# Fitting a minibinder to the loops of a tyrosine phosphatase

Protein loops offer a binder an awkward surface, with greasy side chains, charges and exposed backbone lying side by side. Covering the greasy parts can help, but burying a polar group without a partner has a cost. That is the challenge at this loop-rich site on a protein-tyrosine-phosphatase from Gammaproteobacteria. All structures and outcomes here are computed, and none comes from an experiment.

Target: MPSGGHGGRVRNTVSRVFNHILVVCTGNICRSPMAEALLRARLGRRVRQVASAGTGALVGFPADPLAVEVAAEHGLDLSAHRARQVALPLLSSADLILTLDQSHSDWLNRHYPQLRGRVHKLLRWCGNADVQDPYQRPRAAFVQAFTDIEAGVEDWLQRL

Starting binder, 64 residues in three helices: MTEAERHEQIVREYFASHPLEELEITKLMYEDALADETLDPHYRETTERAFAAFLEVLERKRAA

Computed backbone of the complex, before any changes:
């Protein structure tokens, strides 16, 4: 497999492997909106759709104000985000399901065991670590979550 | 304004303009979220308040 040695120019000889990526956390207002926006920005036309949802979503809520603020500092606009609950139609359309921590993976494996092969942690390539939940925590927790998300996204970009 | 009142206002403002069909689907999303006994209590508490406010919106739409 060619590495970065071809100058990072990926030839169009490899068809898009993924149509839809779904990012899953608990509330869908803190971690997964930031990860969704970052993946969409970094993948661009390499993916048809990136979306996010929650296992216990705050349905209809906007992204957490601190998530909006931290994402904006990195050029990402979360202002249109509204939290949604994970549901089978959304899961079934996803080629890849990325979870923010082990509890989300466990939840999906319990409720939708048929999808186990599509479910991977965002930090799979970073020691399979968890992105800590910043919900109701200070700004520093959101900065740390974004930093971890960014590392996971970068690793996935090299494998997608 | 209390945090609880803010959460209720978010729900009422966002869903007020949604058509009834979408509200019926949304009800199922709330029920699914709350059915999970492992849901973190902080998320559960907020979702329960939001759902109560949402049901008020849904009932008004059903009555219209």
């Amino acid at each position: 497999m060619p590495s970065g040695g071809h100058g990072g120019r990926v030839r169009n000889t490899v068809s898009r492997v993924f149509n839809h990526i779904l990012v899953v956390c608990t509330g869908n207002i803190c971690r997964s909106p930031m990860a969704e926006a970052l993946l969409r920005a970094r993948l661009g036309r390499r993916v048809r759709q990136v979306a996010s949802a929650g296992t216990g979503a705050l349905v209809g809520f906007p992204a957490d104000p601190l998530a909006v603020e931290v994402a904006a500092e990195h050029g990402l606009d979360l202002s249109a985000h509204r939290a949604r609950q994970v549901a089978l139609p959304l899961l079934s359309s996803a080629d890849l399901i990325l979870t923010l921590d082990q509890s989300h993976s466990d939840w999906l494996n319990r409720h939708y065991p048929q999808l186990r092969g599509r479910v991977h942690k965002l930090l799979r390539w970073c020691g399979n670590a968890d992105v800590q939940d910043p919900y109701q925590r200070p700004r520093a927790a959101f900065v740390q979550a974004f930093t971890d998300i960014e590392a996971g996204v970068e690793d996935w970009l090299q494998r997608l | 304004m209390t945090e609880a009142e803010r959460h209720e206002q978010i729900v009422r403002e966002y869903f007020a303009s949604h058509p009834l069909e979408e509200l019926e689907i949304t009800k199922l999303m709330y029920e699914d979220a709350l059915a999970d006994e492992t849901l973190d209590p902080h998320y559960r508490e907020t979702t329960e308040r939001a759902f109560a406010a949402f049901l008020e919106v849904l009932e008004r739409k059903r009555a219209a």

Mutations are always in the binder. Each mutant is built on, and compared with, the best design so far, called the reference.

## Helix 3 and the loop before it

Problem: Binder T46 touches target L58 and F61 and hydrogen-bonds to target Y135. What does T46V do?

Solution: The modelled interaction gets stronger, and T46V joins the reference. Valine loses the hydrogen bond but keeps both nonpolar neighbors. It swaps a hydroxyl for a methyl at similar size, which probably suits this greasy patch.

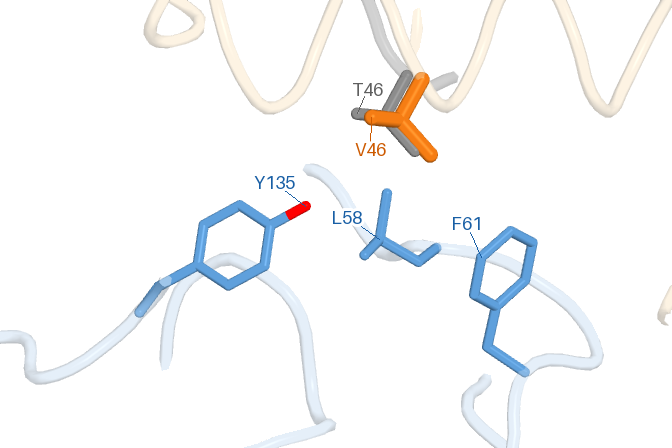
T46V near target L58, F61 and Y135, with the old side chain gray, the new one orange and target residues blue. These views use one predicted model apiece and draw its polar contacts as dashes; the discussion ignores those that don't recur across predictions.

Problem: Binder Y43 lies against target T26, G27, L58 and Y135 and hydrogen-bonds to target D133, while V46 meets target L58 and F61. How does Y43H with V46I fare?

Solution: The calculation strongly disfavors it, and the binder shifts. I46 keeps valine's partners. H43 hydrogen-bonds to the target's G56 backbone but loses T26, G27 and D133. Its shorter reach may matter, though the two effects cannot be separated.

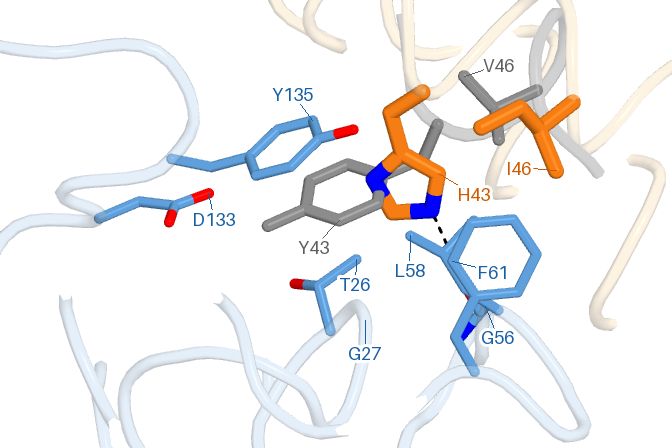
Y43H and V46I with target T26, G27, G56, L58, F61, D133 and Y135.

Problem: Binder D36, in a loop, hydrogen-bonds to target W107. What follows from D36I?

Solution: The modelled interaction gets weaker. Isoleucine touches target T55 and W107, but its packing apparently does not repay the lost hydrogen bond.

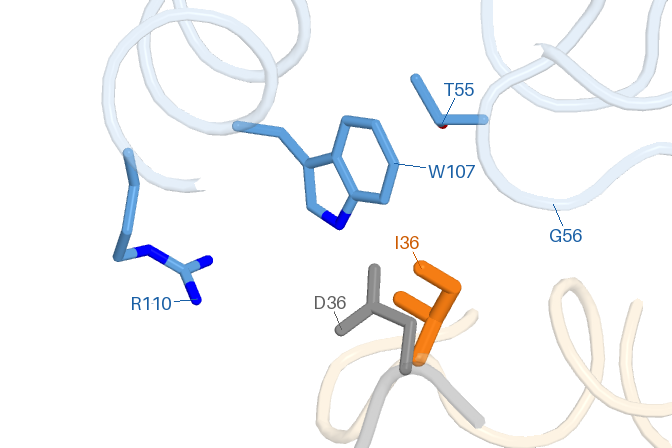
D36I beside target T55, G56, W107 and R110.

## Around target V59, D133 and W107

Problem: Binder F15, on helix 1, covers target V59 and G60. What happens with F15S?

Solution: This mutant is heavily disfavored by the calculation. Serine makes no lasting target contact, and binder I10 loses target F61, despite new contacts elsewhere. Glycine leaves its backbone exposed, and serine probably cannot cover it as a flat ring does.

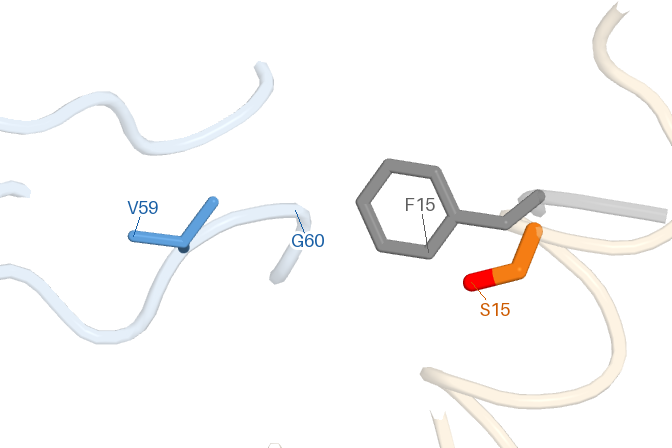
F15S next to target V59 and G60.

Problem: Binder D36 hydrogen-bonds to target W107, and Y43 to target D133. What comes of D36E with Y43F?

Solution: The modelled interaction gets much weaker, with no reliable placement of the binder. Phenylalanine lacks the hydroxyl that could bond to D133, a plausible cause, but the longer acid at 36 may contribute.

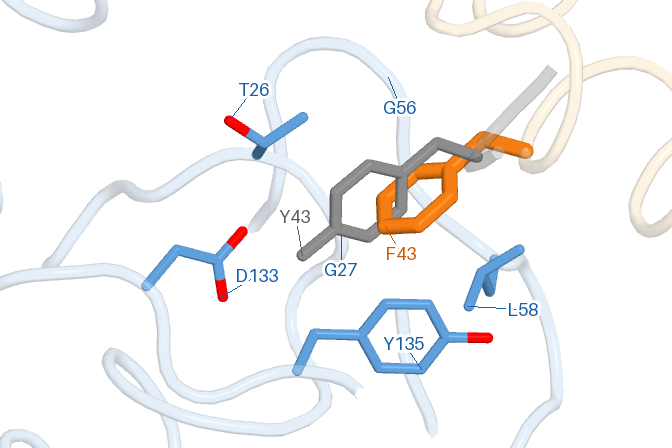
Y43F among target T26, G27, G56, L58, D133 and Y135.

Problem: Binder Y43 reaches target D133, and V46 rests on target L58 and F61. How about Y43R with V46T?

Solution: The pair is strongly disfavored by the calculation, which finds no trustworthy arrangement. Arginine could pair with an aspartate in principle, but may fit tyrosine's space poorly. Reversing the earlier gain at 46 probably costs something too.

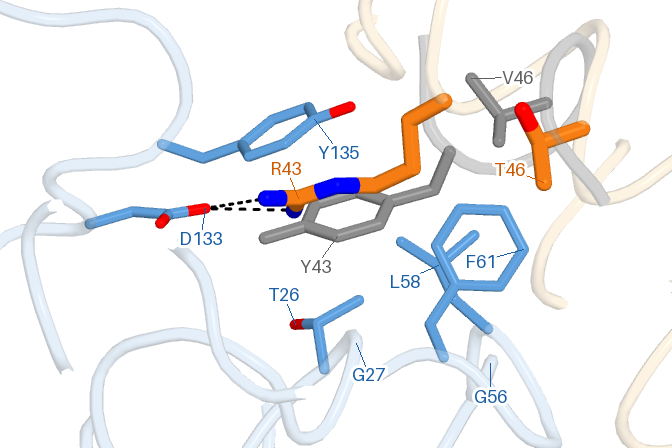
Y43R and V46T with target T26, G27, G56, L58, F61, D133 and Y135.

Problem: Binder F15 lies over target V59 and G60. What does F15M bring?

Solution: A much weaker modelled interaction. Methionine holds no steady contact, although binder H42 gains target Y135. Being hydrophobic seems insufficient here.

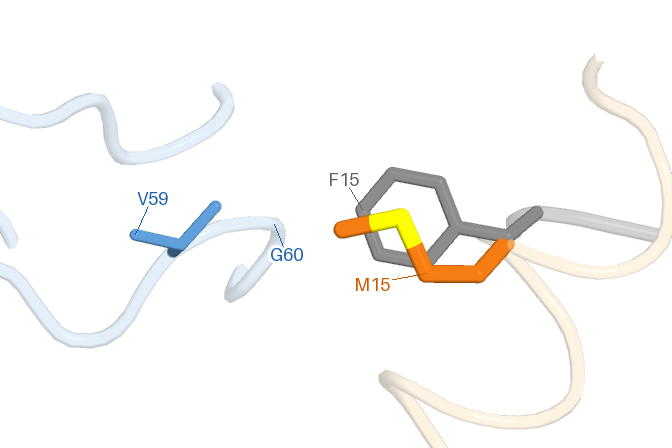
F15M beside target V59 and G60.

Problem: Binder A33, on helix 2, touches target G56, and D36 hydrogen-bonds to target W107. How does A33V with D36F compare?

Solution: The calculation favors it, and both mutations enter the reference. V33 keeps target G56 and adds A57 and Q85, F36 meets target T55 and W107, and binder H42 gains target Y135. Extra nonpolar coverage may explain the gain. Since isoleucine at 36 reaches the same partners and is disfavored, either the ring or V33 could be decisive.

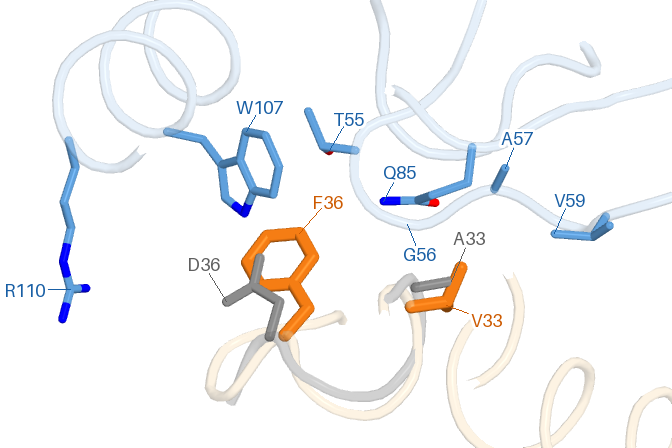
A33V and D36F with target T55, G56, A57, V59, Q85, W107 and R110.

## Helix 1 and its neighbors

Problem: Binder E3 only grazes target Q136. What is the effect of E3H?

Solution: The modelled interaction weakens sharply. Histidine finds no stable partner, and binder H42 loses target Y135. These small contact changes do not explain so large a drop.

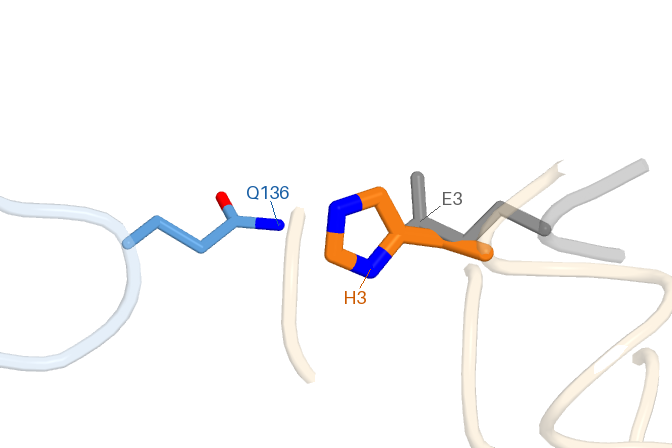
E3H near target Q136.

Problem: In the current reference, binder F15 touches only target G60. How does F15M fare in this setting?

Solution: Again the calculation strongly disfavors it. Methionine fails to hold G60, perhaps because a flexible chain makes a poor substitute for a rigid ring.

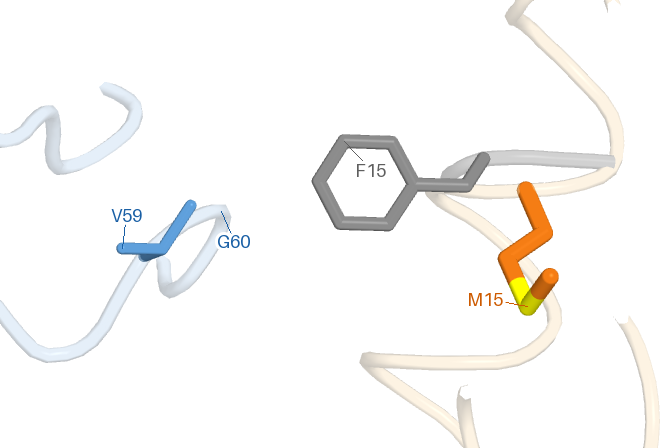
F15M in the updated reference, beside target V59 and G60.

Problem: With binder F15 resting on target G60, what does F15I do?

Solution: It makes the modelled interaction far weaker. Isoleucine has no persistent target contact, and binder Y14 loses target R82. Together, the substitutions at 15 suggest a need for phenylalanine's reach and flat shape.

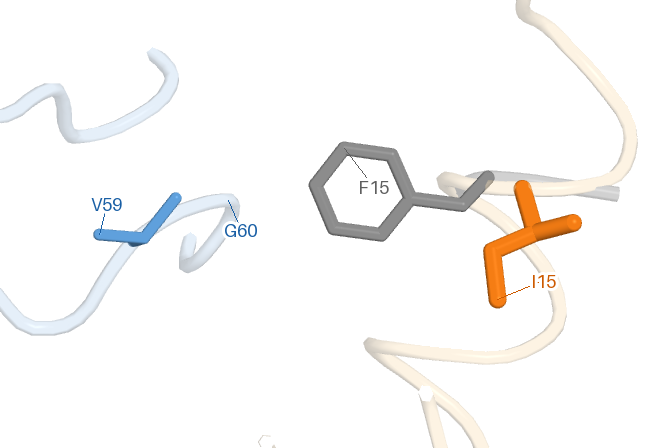
F15I alongside target V59 and G60.

Problem: Binder E3 brushes target Q136, and T47, on helix 3, brushes target A57 and L58. What results from E3F with T47D?

Solution: The mutant is strongly disfavored by the calculation, and its position is uncertain. A charge beside nonpolar A57 and L58 could be costly, but replacing E3 is disfavored once already, so either mutation may be responsible.

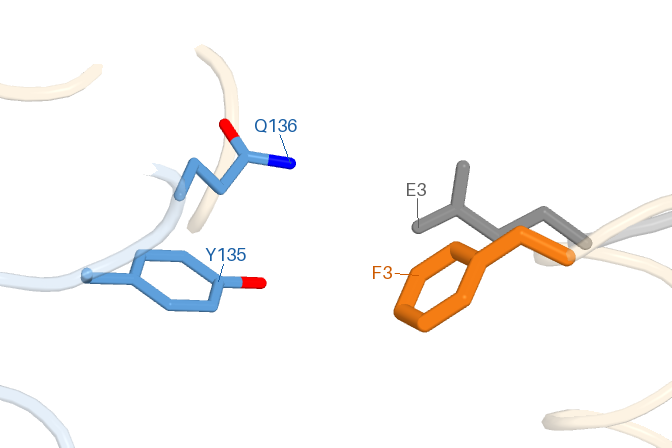
E3F near target Y135 and Q136, with the mutant laid onto the earlier design's pose.

## Helix 2 and the adjoining contacts

Problem: Binder H7 touches target F61, while Y30 lies against target V59 and hydrogen-bonds to its backbone. What happens with H7E and Y30S?

Solution: The modelled interaction gets much weaker. E7 still meets F61, but S30 has no lasting contact, and binder F36 loses target T55. Serine is probably too short to replace tyrosine, though the new charge beside F61 may also hurt.

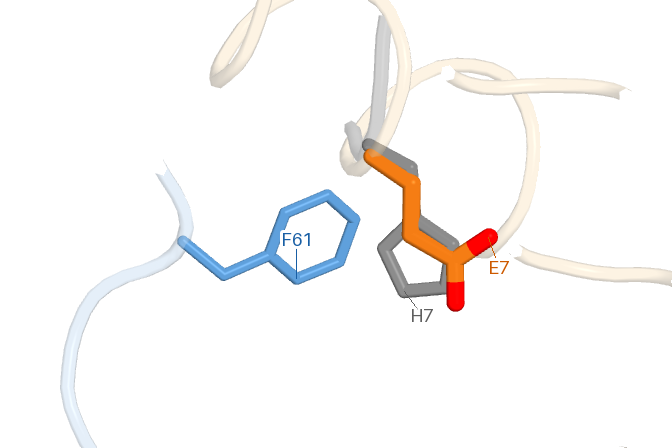
H7E against target F61.

Problem: Binder Y30 engages target V59 through packing and a backbone hydrogen bond. What does Y30D do alone?

Solution: The calculation disfavors it by a wide margin and cannot place the binder with confidence. Aspartate likely lacks both the reach for that bond and the surface to cover valine.

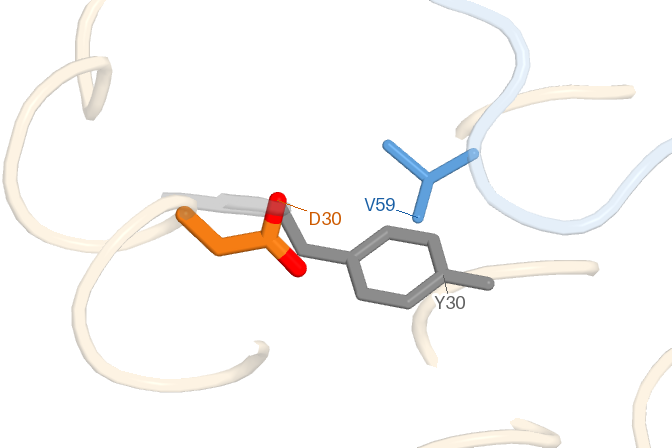
Y30D near target V59, with the mutant laid onto the earlier design's pose.

Problem: Binder M29 touches target Q85. How does M29E compare?

Solution: The modelled interaction gets stronger, and M29E is carried forward. Glutamate keeps Q85, adds target V59 and hydrogen-bonds to the Q85 backbone. Its carboxylate probably satisfies an exposed backbone NH, which methionine does poorly.

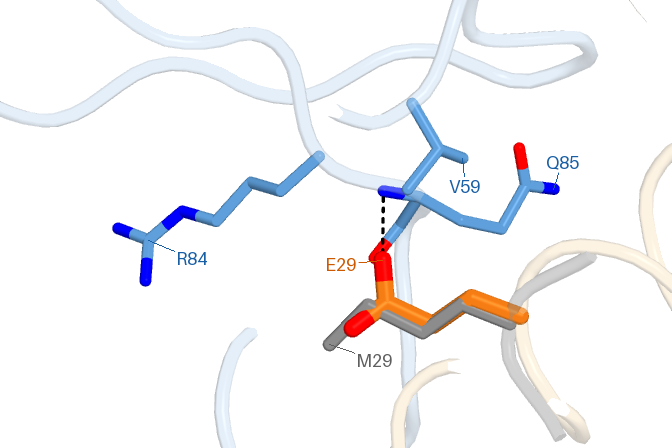
M29E with target V59, R84 and Q85.

Problem: Binder D32 touches target Q85, and Y43 contacts target T26, G27, L58, D133 and Y135. What comes of D32Q with Y43A?

Solution: This pair is heavily disfavored by the calculation, and the binder sits differently. Q32 has no steady partner, and A43 ends up against target A87. Losing tyrosine's many contacts is the likelier cause, though neither mutation is tested alone.

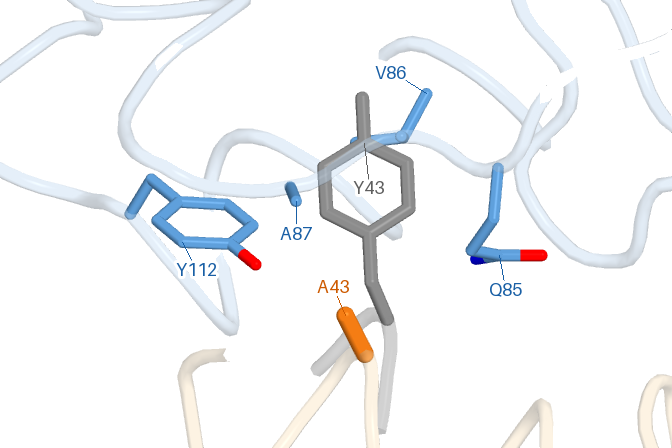
Y43A with target Q85, V86, A87 and Y112, with the old binder laid onto the new pose.

## What the target wants

The best design carries M29E, A33V, D36F and T46V. The calculation favors it greatly over the start and models its interface with confidence.

Final binder: MTEAERHEQIVREYFASHPLEELEITKLEYEDVLAFETLDPHYREVTERAFAAFLEVLERKRAA

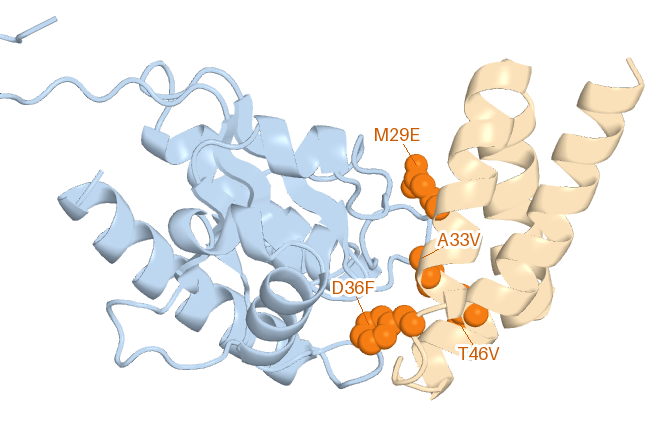
The final complex, with the target pale blue, the binder pale orange and side chains that differ from the start as orange spheres.

The predictions favor aromatic residues on the target's loops: binder F15 over target G60, Y30 against target V59 and its backbone, and Y43 reaching past target L58 to hydrogen-bond with D133. The case for F15 is the most direct, since Y43 is only ever changed alongside another residue.

Around these, they favor valine at binder 46 against target L58 and F61, glutamate at 29 for the target's Q85 backbone, and V33 together with F36 along target T55 to A57 and W107.

They argue against serine or aliphatic side chains at 15, short polar ones at 30, isoleucine at 36 and, with less certainty, any replacement of Y43. Binder E3 also seems worth keeping, although its contacts do not show why.